The binder covered a patch of strands and loops on a DUF2188 domain-containing protein from Catellatospora. On one side, a methionine lay among arginines and a histidine; on the other, a glycine-rich loop displayed both acidic and basic side chains.

Target sequence: MQRTVYRVMPAGQKWELREGERVVASHDRKEDLVNQARQTARDSKPSQLVIHDGEGRVEDESTYQDDPFPPAG

The binder was an antibody Fv, made of heavy chain (HC) and light chain (LC) variable domains.

Starting design: VH: QVQLQQSGPELVRPGASVKISCKASGYSFTENVMNWVKQRPGQGLEWIGWIFPLFGITKYNEKFKGKATLTVDKSSSTAFMQLSSLTSEDSAVYFCATRTNDDETYWGQGTTVTVSS VL: DIVMTQAAFSNPVTLGTSASISCRSSKSLVSSKGKIYLYWYLQRPGQSPQLLIYRVSNRASGVPDRFSGSGSGTDFALRISRVEAEDVGVYYCGQDSHFPTTFGTGTKLELK

Predicted complex (target, then binder):
Amino acid sequence: MQRTVYRVMPAGQKWELREGERVVASHDRKEDLVNQARQTARDSKPSQLVIHDGEGRVEDESTYQDDPFPPAG
Amino acid sequence: QVQLQQSGPELVRPGASVKISCKASGYSFTENVMNWVKQRPGQGLEWIGWIFPLFGITKYNEKFKGKATLTVDKSSSTAFMQLSSLTSEDSAVYFCATRTNDDETYWGQGTTVTVSS
Amino acid sequence: DIVMTQAAFSNPVTLGTSASISCRSSKSLVSSKGKIYLYWYLQRPGQSPQLLIYRVSNRASGVPDRFSGSGSGTDFALRISRVEAEDVGVYYCGQDSHFPTTFGTGTKLELK
């Protein structure tokens, strides 16, 4: 299954959202970028969002996909 | 098994530059930061900076801005540190060290740089 | 920068006895997210540092259970039960809770 991978990374005094290697958004405040990143990833299922801290560590990782076998009601 | 293999010792003159390498194997090189650390006798350990190889993003200790430049070659899984304008204070052992995403750290064997006139 | 303070020497130890090495930070290492990025390393003579403990109390892969870490805030300790000859070396604490990363000056563990 192909997933679009998004990463929130520090970049100088700002934060960048990357789709693969392409920068698709940036913000001065991490919280604002993370909010946008979660929405972007949810809108691009199947997807993965990897959030890094200011030291480059992975601090959070989420996968977004539809349930392939939803309950029969 | 994670392995970090550093280049051999360097004997250099004051004012010159040197570039040392750190070849990585056994983990995802591009998705984990690579740190560089300086150790002088009696001075303990000093953090220089890190590079995130996938994007080439760096962060430096202010003490080493202008002294150290961190780069990578993703195709060979190799990190580099260049030290410029060398003085006797730059004589030290330099380590590369990765911190994997599960918070483990692995260290290279060290590269001795000796600056002598 | 955060200063990490260690005594230069532990008391010399007899093989098979316990040792304790202390580390104190100049500022609380509790991050805004509640995690404490405090690490312990052993540097044996002629070798590079080796991770023993990450985030205060978690043993790294392959590290024997006779090593344990504890502490919070500004005060941290590494305990070594049943010291073995291979435990000789310099022990460093390091912190990554506050930029920039800093290390203690090291505590040398020696056998009697």

All structures and outcomes below came from computational prediction rather than measurement, and real binding may differ. Numbering is sequential along each chain and follows no antibody scheme. Binder residues are marked HC or LC, and unmarked residues belong to the target.

In the starting model, which served as the first baseline, CDR-H2 covered the area around M9. HC W50 lay against P10, E55 and G56, while the light chain met the glycine-rich loop at E55 and R57.

## Step 1: HC F52P and LC D96S

HC F52, in CDR-H2, rested on M9 and H52. LC D96, in CDR-L3, formed a salt bridge and a backbone hydrogen bond with R57 but sat near the like charge of E55. Replacing them with proline and serine was strongly disfavored by the calculation, and no reliable pose emerged. Proline removed an aromatic surface and may have distorted the loop, although the two mutations were not separated here.

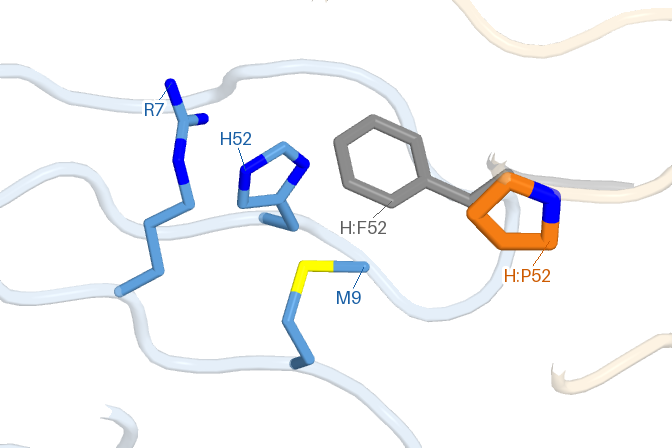
HC F52P laid onto the baseline pose near R7, M9 and H52, with the old side chain in gray, the new one in orange and target residues in blue. The close-ups each come from a single predicted structure, whose polar contacts are dashed; a bond that most other predictions lack is treated as absent in the text.

## Step 2: HC F55N and LC D96K

HC F55, whose ring reached from CDR-H2 to R7, M9, R18, G20 and E21, became asparagine, while LC D96, the partner of R57, became lysine. Computed binding went down sharply, and the antibody could not be placed with confidence. Asparagine was probably too small and polar to replace the ring, and lysine may have been repelled by R57.

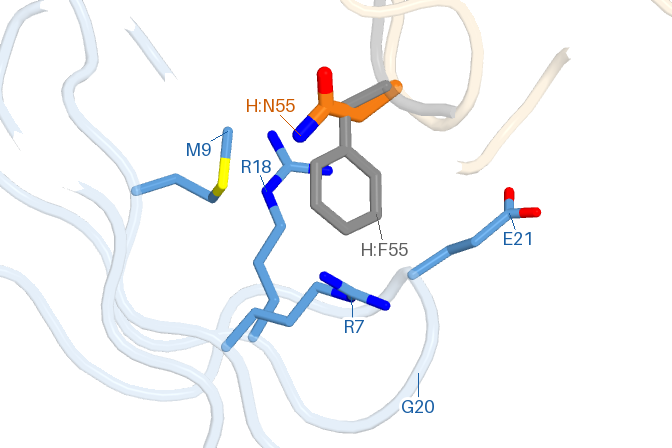
HC F55N superposed on the baseline pose, with R7, M9, R18, G20 and E21.

## Step 3: HC I57A and LC F99Y

Alanine replaced HC I57, a CDR-H2 contact of M9, and tyrosine replaced LC F99, which leaned on E55 from CDR-L3. The variant ranked far lower and had no dependable binding geometry. Shortening the isoleucine may have uncovered the methionine, or the added hydroxyl may have crowded the area near E55.

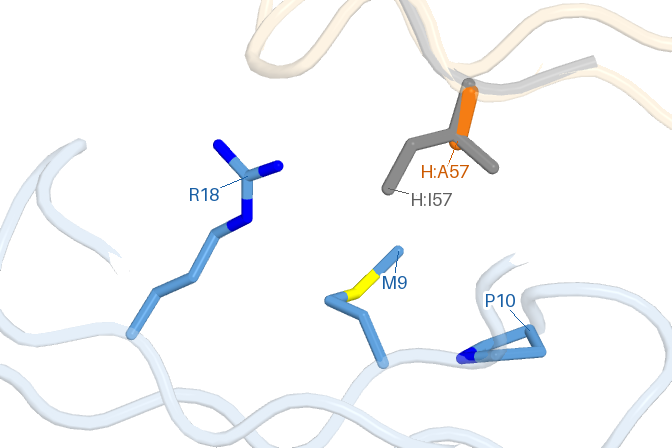
HC I57A on the baseline pose, beside M9, P10 and R18.

## Step 4: LC Y37T and LC D96Y

Both mutations concerned R57, which lay against LC Y37 of CDR-L1 and paired with LC D96. Threonine and tyrosine in their places were predicted to be severely damaging. The model gave no trustworthy contacts, but plausibly the arginine lost its aromatic support on one side and met excess bulk on the other.

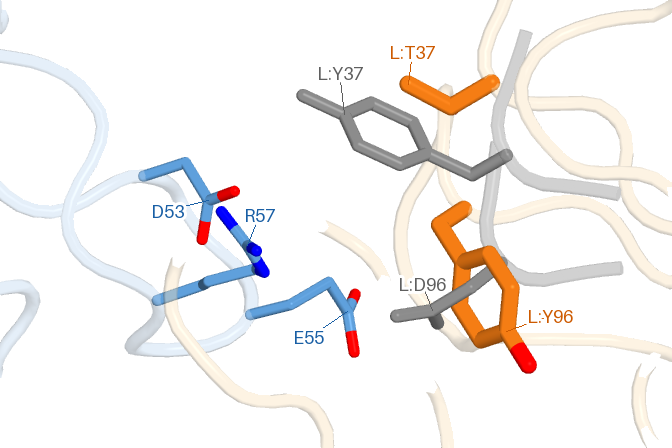
LC D96Y and LC Y37T with D53, E55 and R57.

## Step 5: HC D102N

HC D102, in CDR-H3, had no persistent contact with the target. Its conversion to asparagine was expected to reduce affinity, and the pose became uncertain. The mutation removed a charge with little change in shape, and the contacts did not explain the loss.

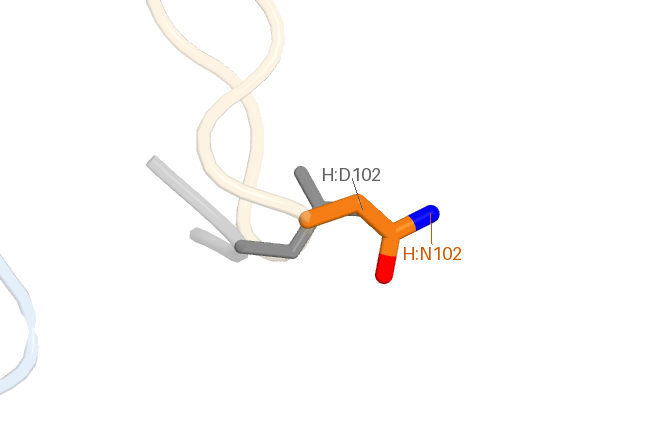
HC D102N on the baseline pose, with no target residue near enough to draw.

## Step 6: HC V33A and HC I57F

HC V33, which touched G56 from CDR-H1, was shortened to alanine, and HC I57, next to M9, was enlarged to phenylalanine. The calculation heavily disfavored the pair and settled on no clear complex. Because glycine has no side chain, a smaller partner may have left a gap at G56. The new ring could also have crowded the aromatic residues already around M9.

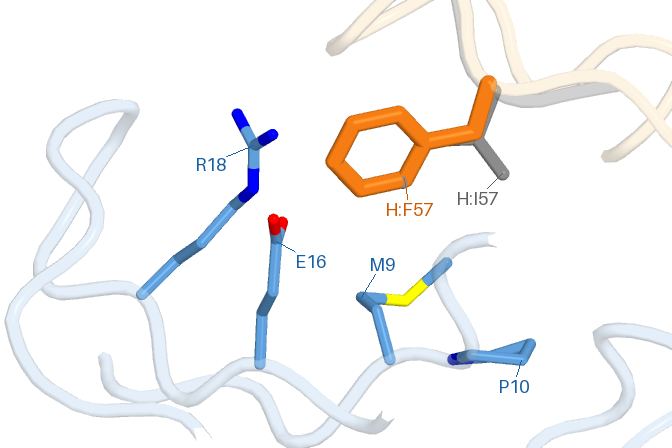
HC I57F overlaid on the baseline pose, with M9, P10, E16 and R18.

## Step 7: HC L54V and LC F99E

Valine replaced HC L54, a CDR-H2 residue that only grazed R7 and E21, and glutamate replaced LC F99 against E55. Computed binding fell steeply, leaving the orientation unresolved. Repulsion between the new carboxylate and E55 was a likely cause, though an effect of the branched valine on its loop could not be excluded.

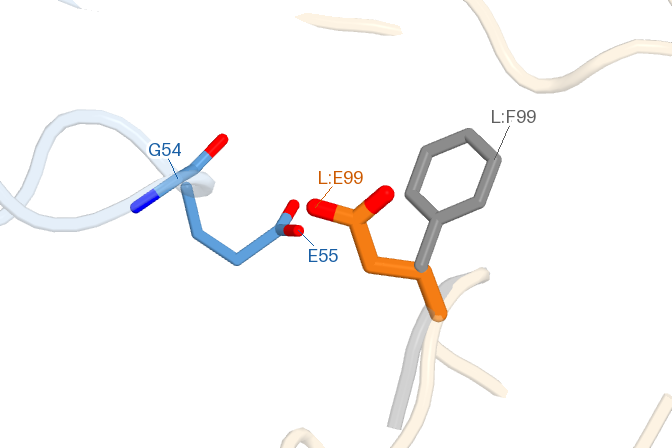
LC F99E on the baseline pose, next to G54 and E55.

## Step 8: HC F52L

HC F52, the contact of M9 and H52, was changed on its own to leucine. This was expected to reduce affinity greatly, and no convincing pose remained. Since leucine is also hydrophobic, the position appeared to need something more specific, probably the reach and flat face of the ring.

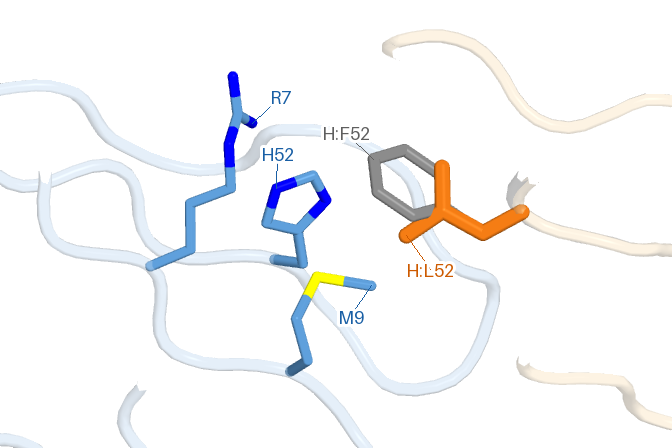
HC F52L superposed on the baseline pose, with R7, M9 and H52.

## Step 9: LC F99H

Histidine was substituted for LC F99, which had pressed against E55. The variant ranked higher, and LC F99H entered the baseline. The histidine only brushed E55, so tighter packing did not account for the gain. A smaller, polar ring may simply have been a better neighbor for a carboxylate, which is costly to shield from water.

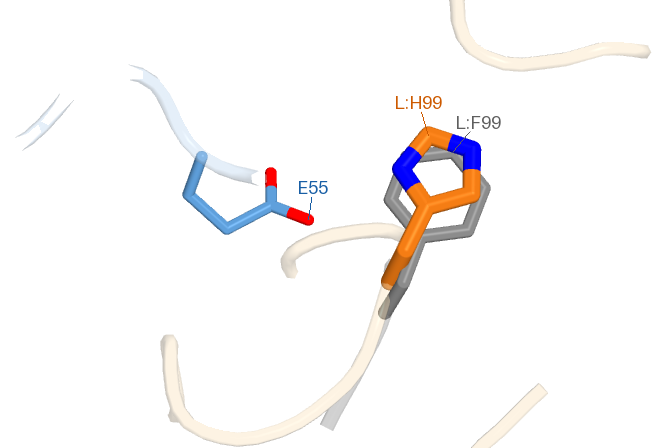
LC F99H beside E55.

## Step 10: HC F55Y and LC D96S

HC F55, spanning R7, M9, R18, G20 and E21, gained a hydroxyl, while LC D96, near E55 and paired with R57, became serine. Together they were predicted to be advantageous, and both were carried forward.

HC Y55 kept the ring's contacts and added a hydrogen bond to the G20 backbone. LC S96 retained the backbone hydrogen bond to R57 and exchanged the salt bridge for a further hydrogen bond. Either the bond to G20 or relief of repulsion from E55 could have helped. The result also pointed to proline as the likelier problem in step 1.

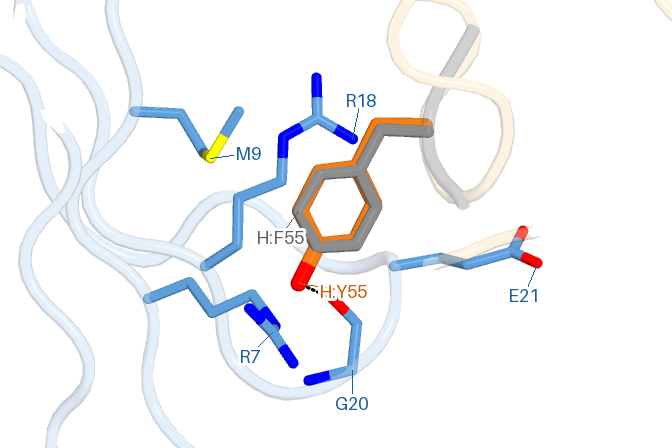
HC F55Y among R7, M9, R18, G20 and E21.

## Step 11: HC F52L and HC Y55L

Leucines replaced two rings on M9: HC F52, which also met H52, and HC Y55, which covered the neighboring surface and bonded to G20. The design ranked far below the baseline and could not be positioned reliably. This agreed with a need for aromatic packing, but HC F52L had already been damaging alone, so the cost of HC Y55L remained unknown.

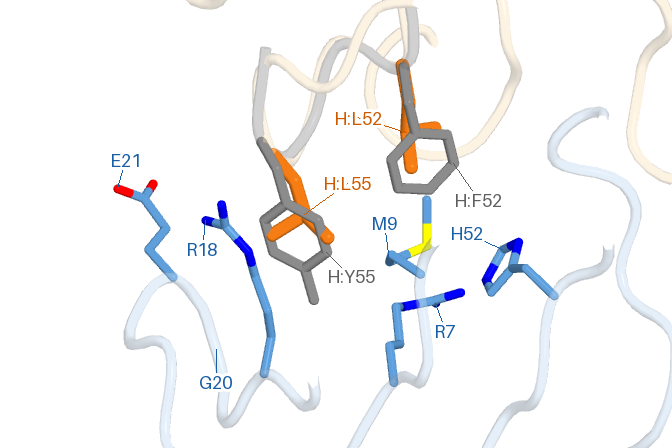
HC Y55L and HC F52L on the baseline pose, with R7, M9, R18, G20, E21 and H52.

## Step 12: HC D102N and HC E104P

Two acidic CDR-H3 residues, neither in steady contact with the target, became asparagine and proline. Computed binding went up, and the pair joined the baseline.

HC N102 now lay against R57 and V58 and hydrogen bonded to the V58 backbone, while HC P104 made no lasting contact. LC S96 lost its additional hydrogen bond to R57 but kept the backbone one. Proline may have shaped the loop so that the asparagine could reach the target, which would explain the contrast with step 5. However, the baseline had also changed since then, and HC E104P was never tested alone.

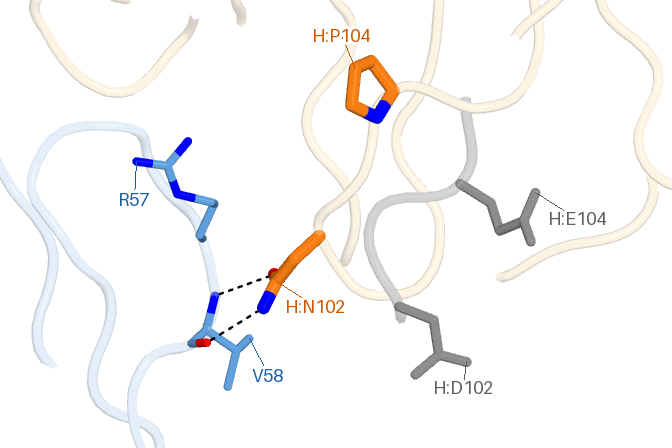
HC D102N and HC E104P near R57 and V58, with the previous binder laid onto the new pose.

## Step 13: HC K59Y and LC H99N

HC K59, in CDR-H2, lay along E55, formed a salt bridge with it and hydrogen bonded to the G54 backbone. It became tyrosine, while LC H99, at the edge of E55, became asparagine. The combination was strongly disfavored by the calculation.

HC Y59 rested on P10 instead, LC N99 only skimmed G54 and E55, and HC W50 lost its hydrogen bonds to the backbone and side chain of E55. The breakdown of this polar network probably explained the decline, though the share of each mutation was unresolved.

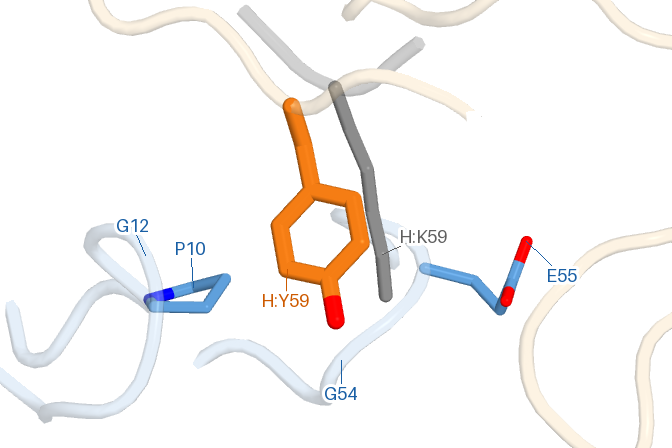
HC K59Y with P10, G12, G54 and E55.

## Step 14: LC Y37E

LC Y37, the ring against R57, was changed to glutamate. Computed binding dropped by a large margin.

The glutamate still touched R57 but formed no salt bridge with it. Elsewhere, LC K33 gained a salt bridge to E59, LC S96 regained its hydrogen bond to R57, and HC R99 came against R57 while losing a hydrogen bond to the E55 backbone. The added contacts evidently did not compensate. The flat guanidinium group of R57 may have been better served by an aromatic face than by a nearby opposite charge.

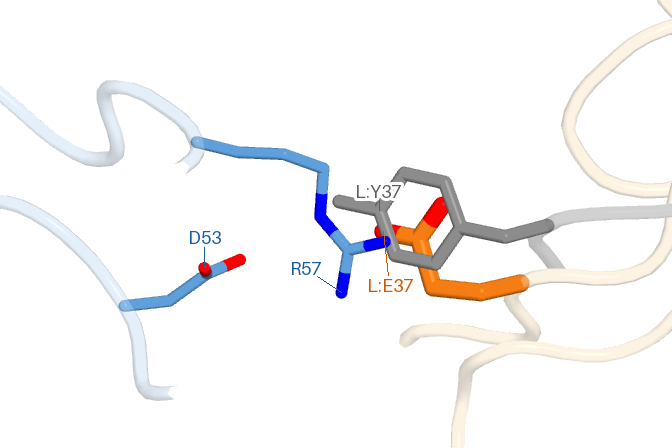
LC Y37E beside D53 and R57.

## Step 15: HC Y55F

HC Y55 was returned to phenylalanine, removing the hydroxyl from the residue bonded to G20. The reversion was predicted to be tolerated, with essentially no change, and the baseline kept tyrosine. The ring held the same neighbors without the hydrogen bond, so that bond seemed to contribute little. By inference, LC D96S was the likelier source of the gain in step 10, although CDR-H3 had since changed.

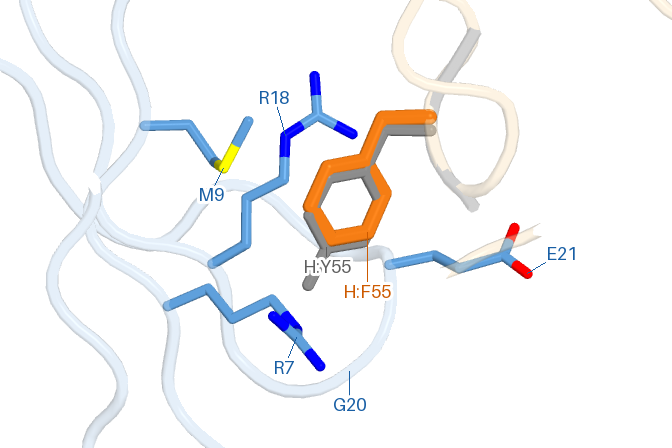
HC Y55F with R7, M9, R18, G20 and E21.

## Step 16: LC Y37G and LC H99K

Glycine replaced LC Y37 against R57, and lysine replaced LC H99, which lightly touched E55. The mutations were predicted to be highly damaging and yielded no credible pose. Loss of the tyrosine ring was a plausible cause, consistent with steps 4 and 14, and it left the lysine's own effect undetermined.

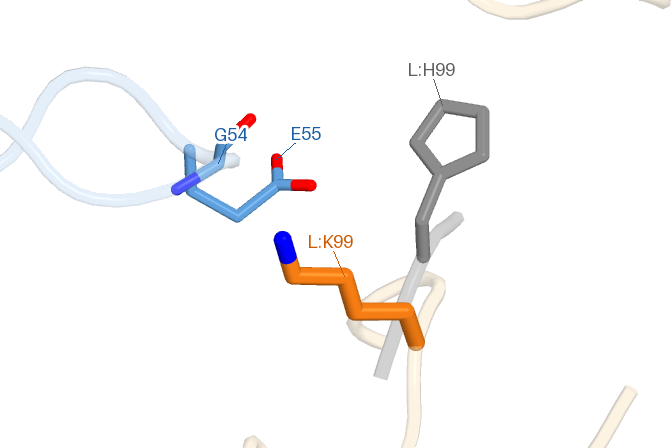
LC H99K overlaid on the baseline pose, near G54 and E55.

## The resulting design

The best design was the one from step 12, which ranked far higher than the start. It carried HC F55Y, HC D102N, HC E104P, LC D96S and LC F99H.

Final design: VH: QVQLQQSGPELVRPGASVKISCKASGYSFTENVMNWVKQRPGQGLEWIGWIFPLYGITKYNEKFKGKATLTVDKSSSTAFMQLSSLTSEDSAVYFCATRTNNDPTYWGQGTTVTVSS VL: DIVMTQAAFSNPVTLGTSASISCRSSKSLVSSKGKIYLYWYLQRPGQSPQLLIYRVSNRASGVPDRFSGSGSGTDFALRISRVEAEDVGVYYCGQSSHHPTTFGTGTKLELK

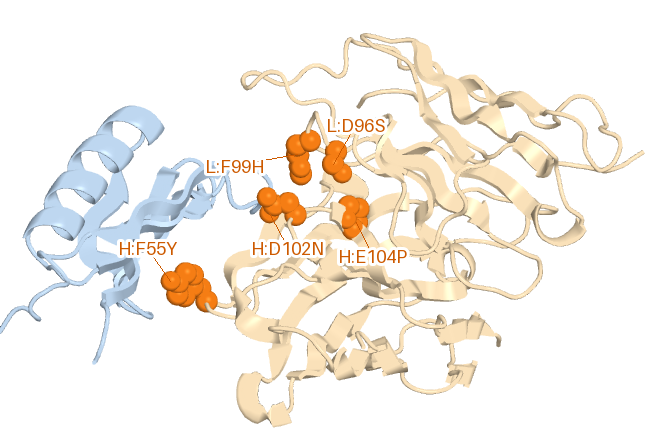
The whole final complex, with the target in pale blue, the binder in pale orange and side chains that differ from the start as orange spheres.

Around M9, the predictions favored aromatic cover: phenylalanine at HC 52 and either tyrosine or phenylalanine at HC 55, with HC I57 alongside. Salt bridges from HC E31 to R7 and from framework HC K74 to E21 bordered this patch, but were never varied.

Along the loop from G54 to V58, the favored design combined close packing with hydrogen bonds to the target backbone. HC V33 and HC W50 covered G56, while HC W50, HC K59 and HC R99 held E55. The calculation preferred tyrosine at LC 37 against R57, histidine at LC 99 and, apparently, a small neutral serine at LC 96. Asparagine at HC 102 was favored in the later baseline, together with proline at HC 104.

The clearest changes to avoid were leucine in place of the ring at HC 52 and glutamate in place of the ring at LC 37. With less certainty, because the mutations came in pairs, the predictions also argued against removing the lysine at HC 59, resizing HC 33 or HC 57, and placing an acidic side chain beside E55.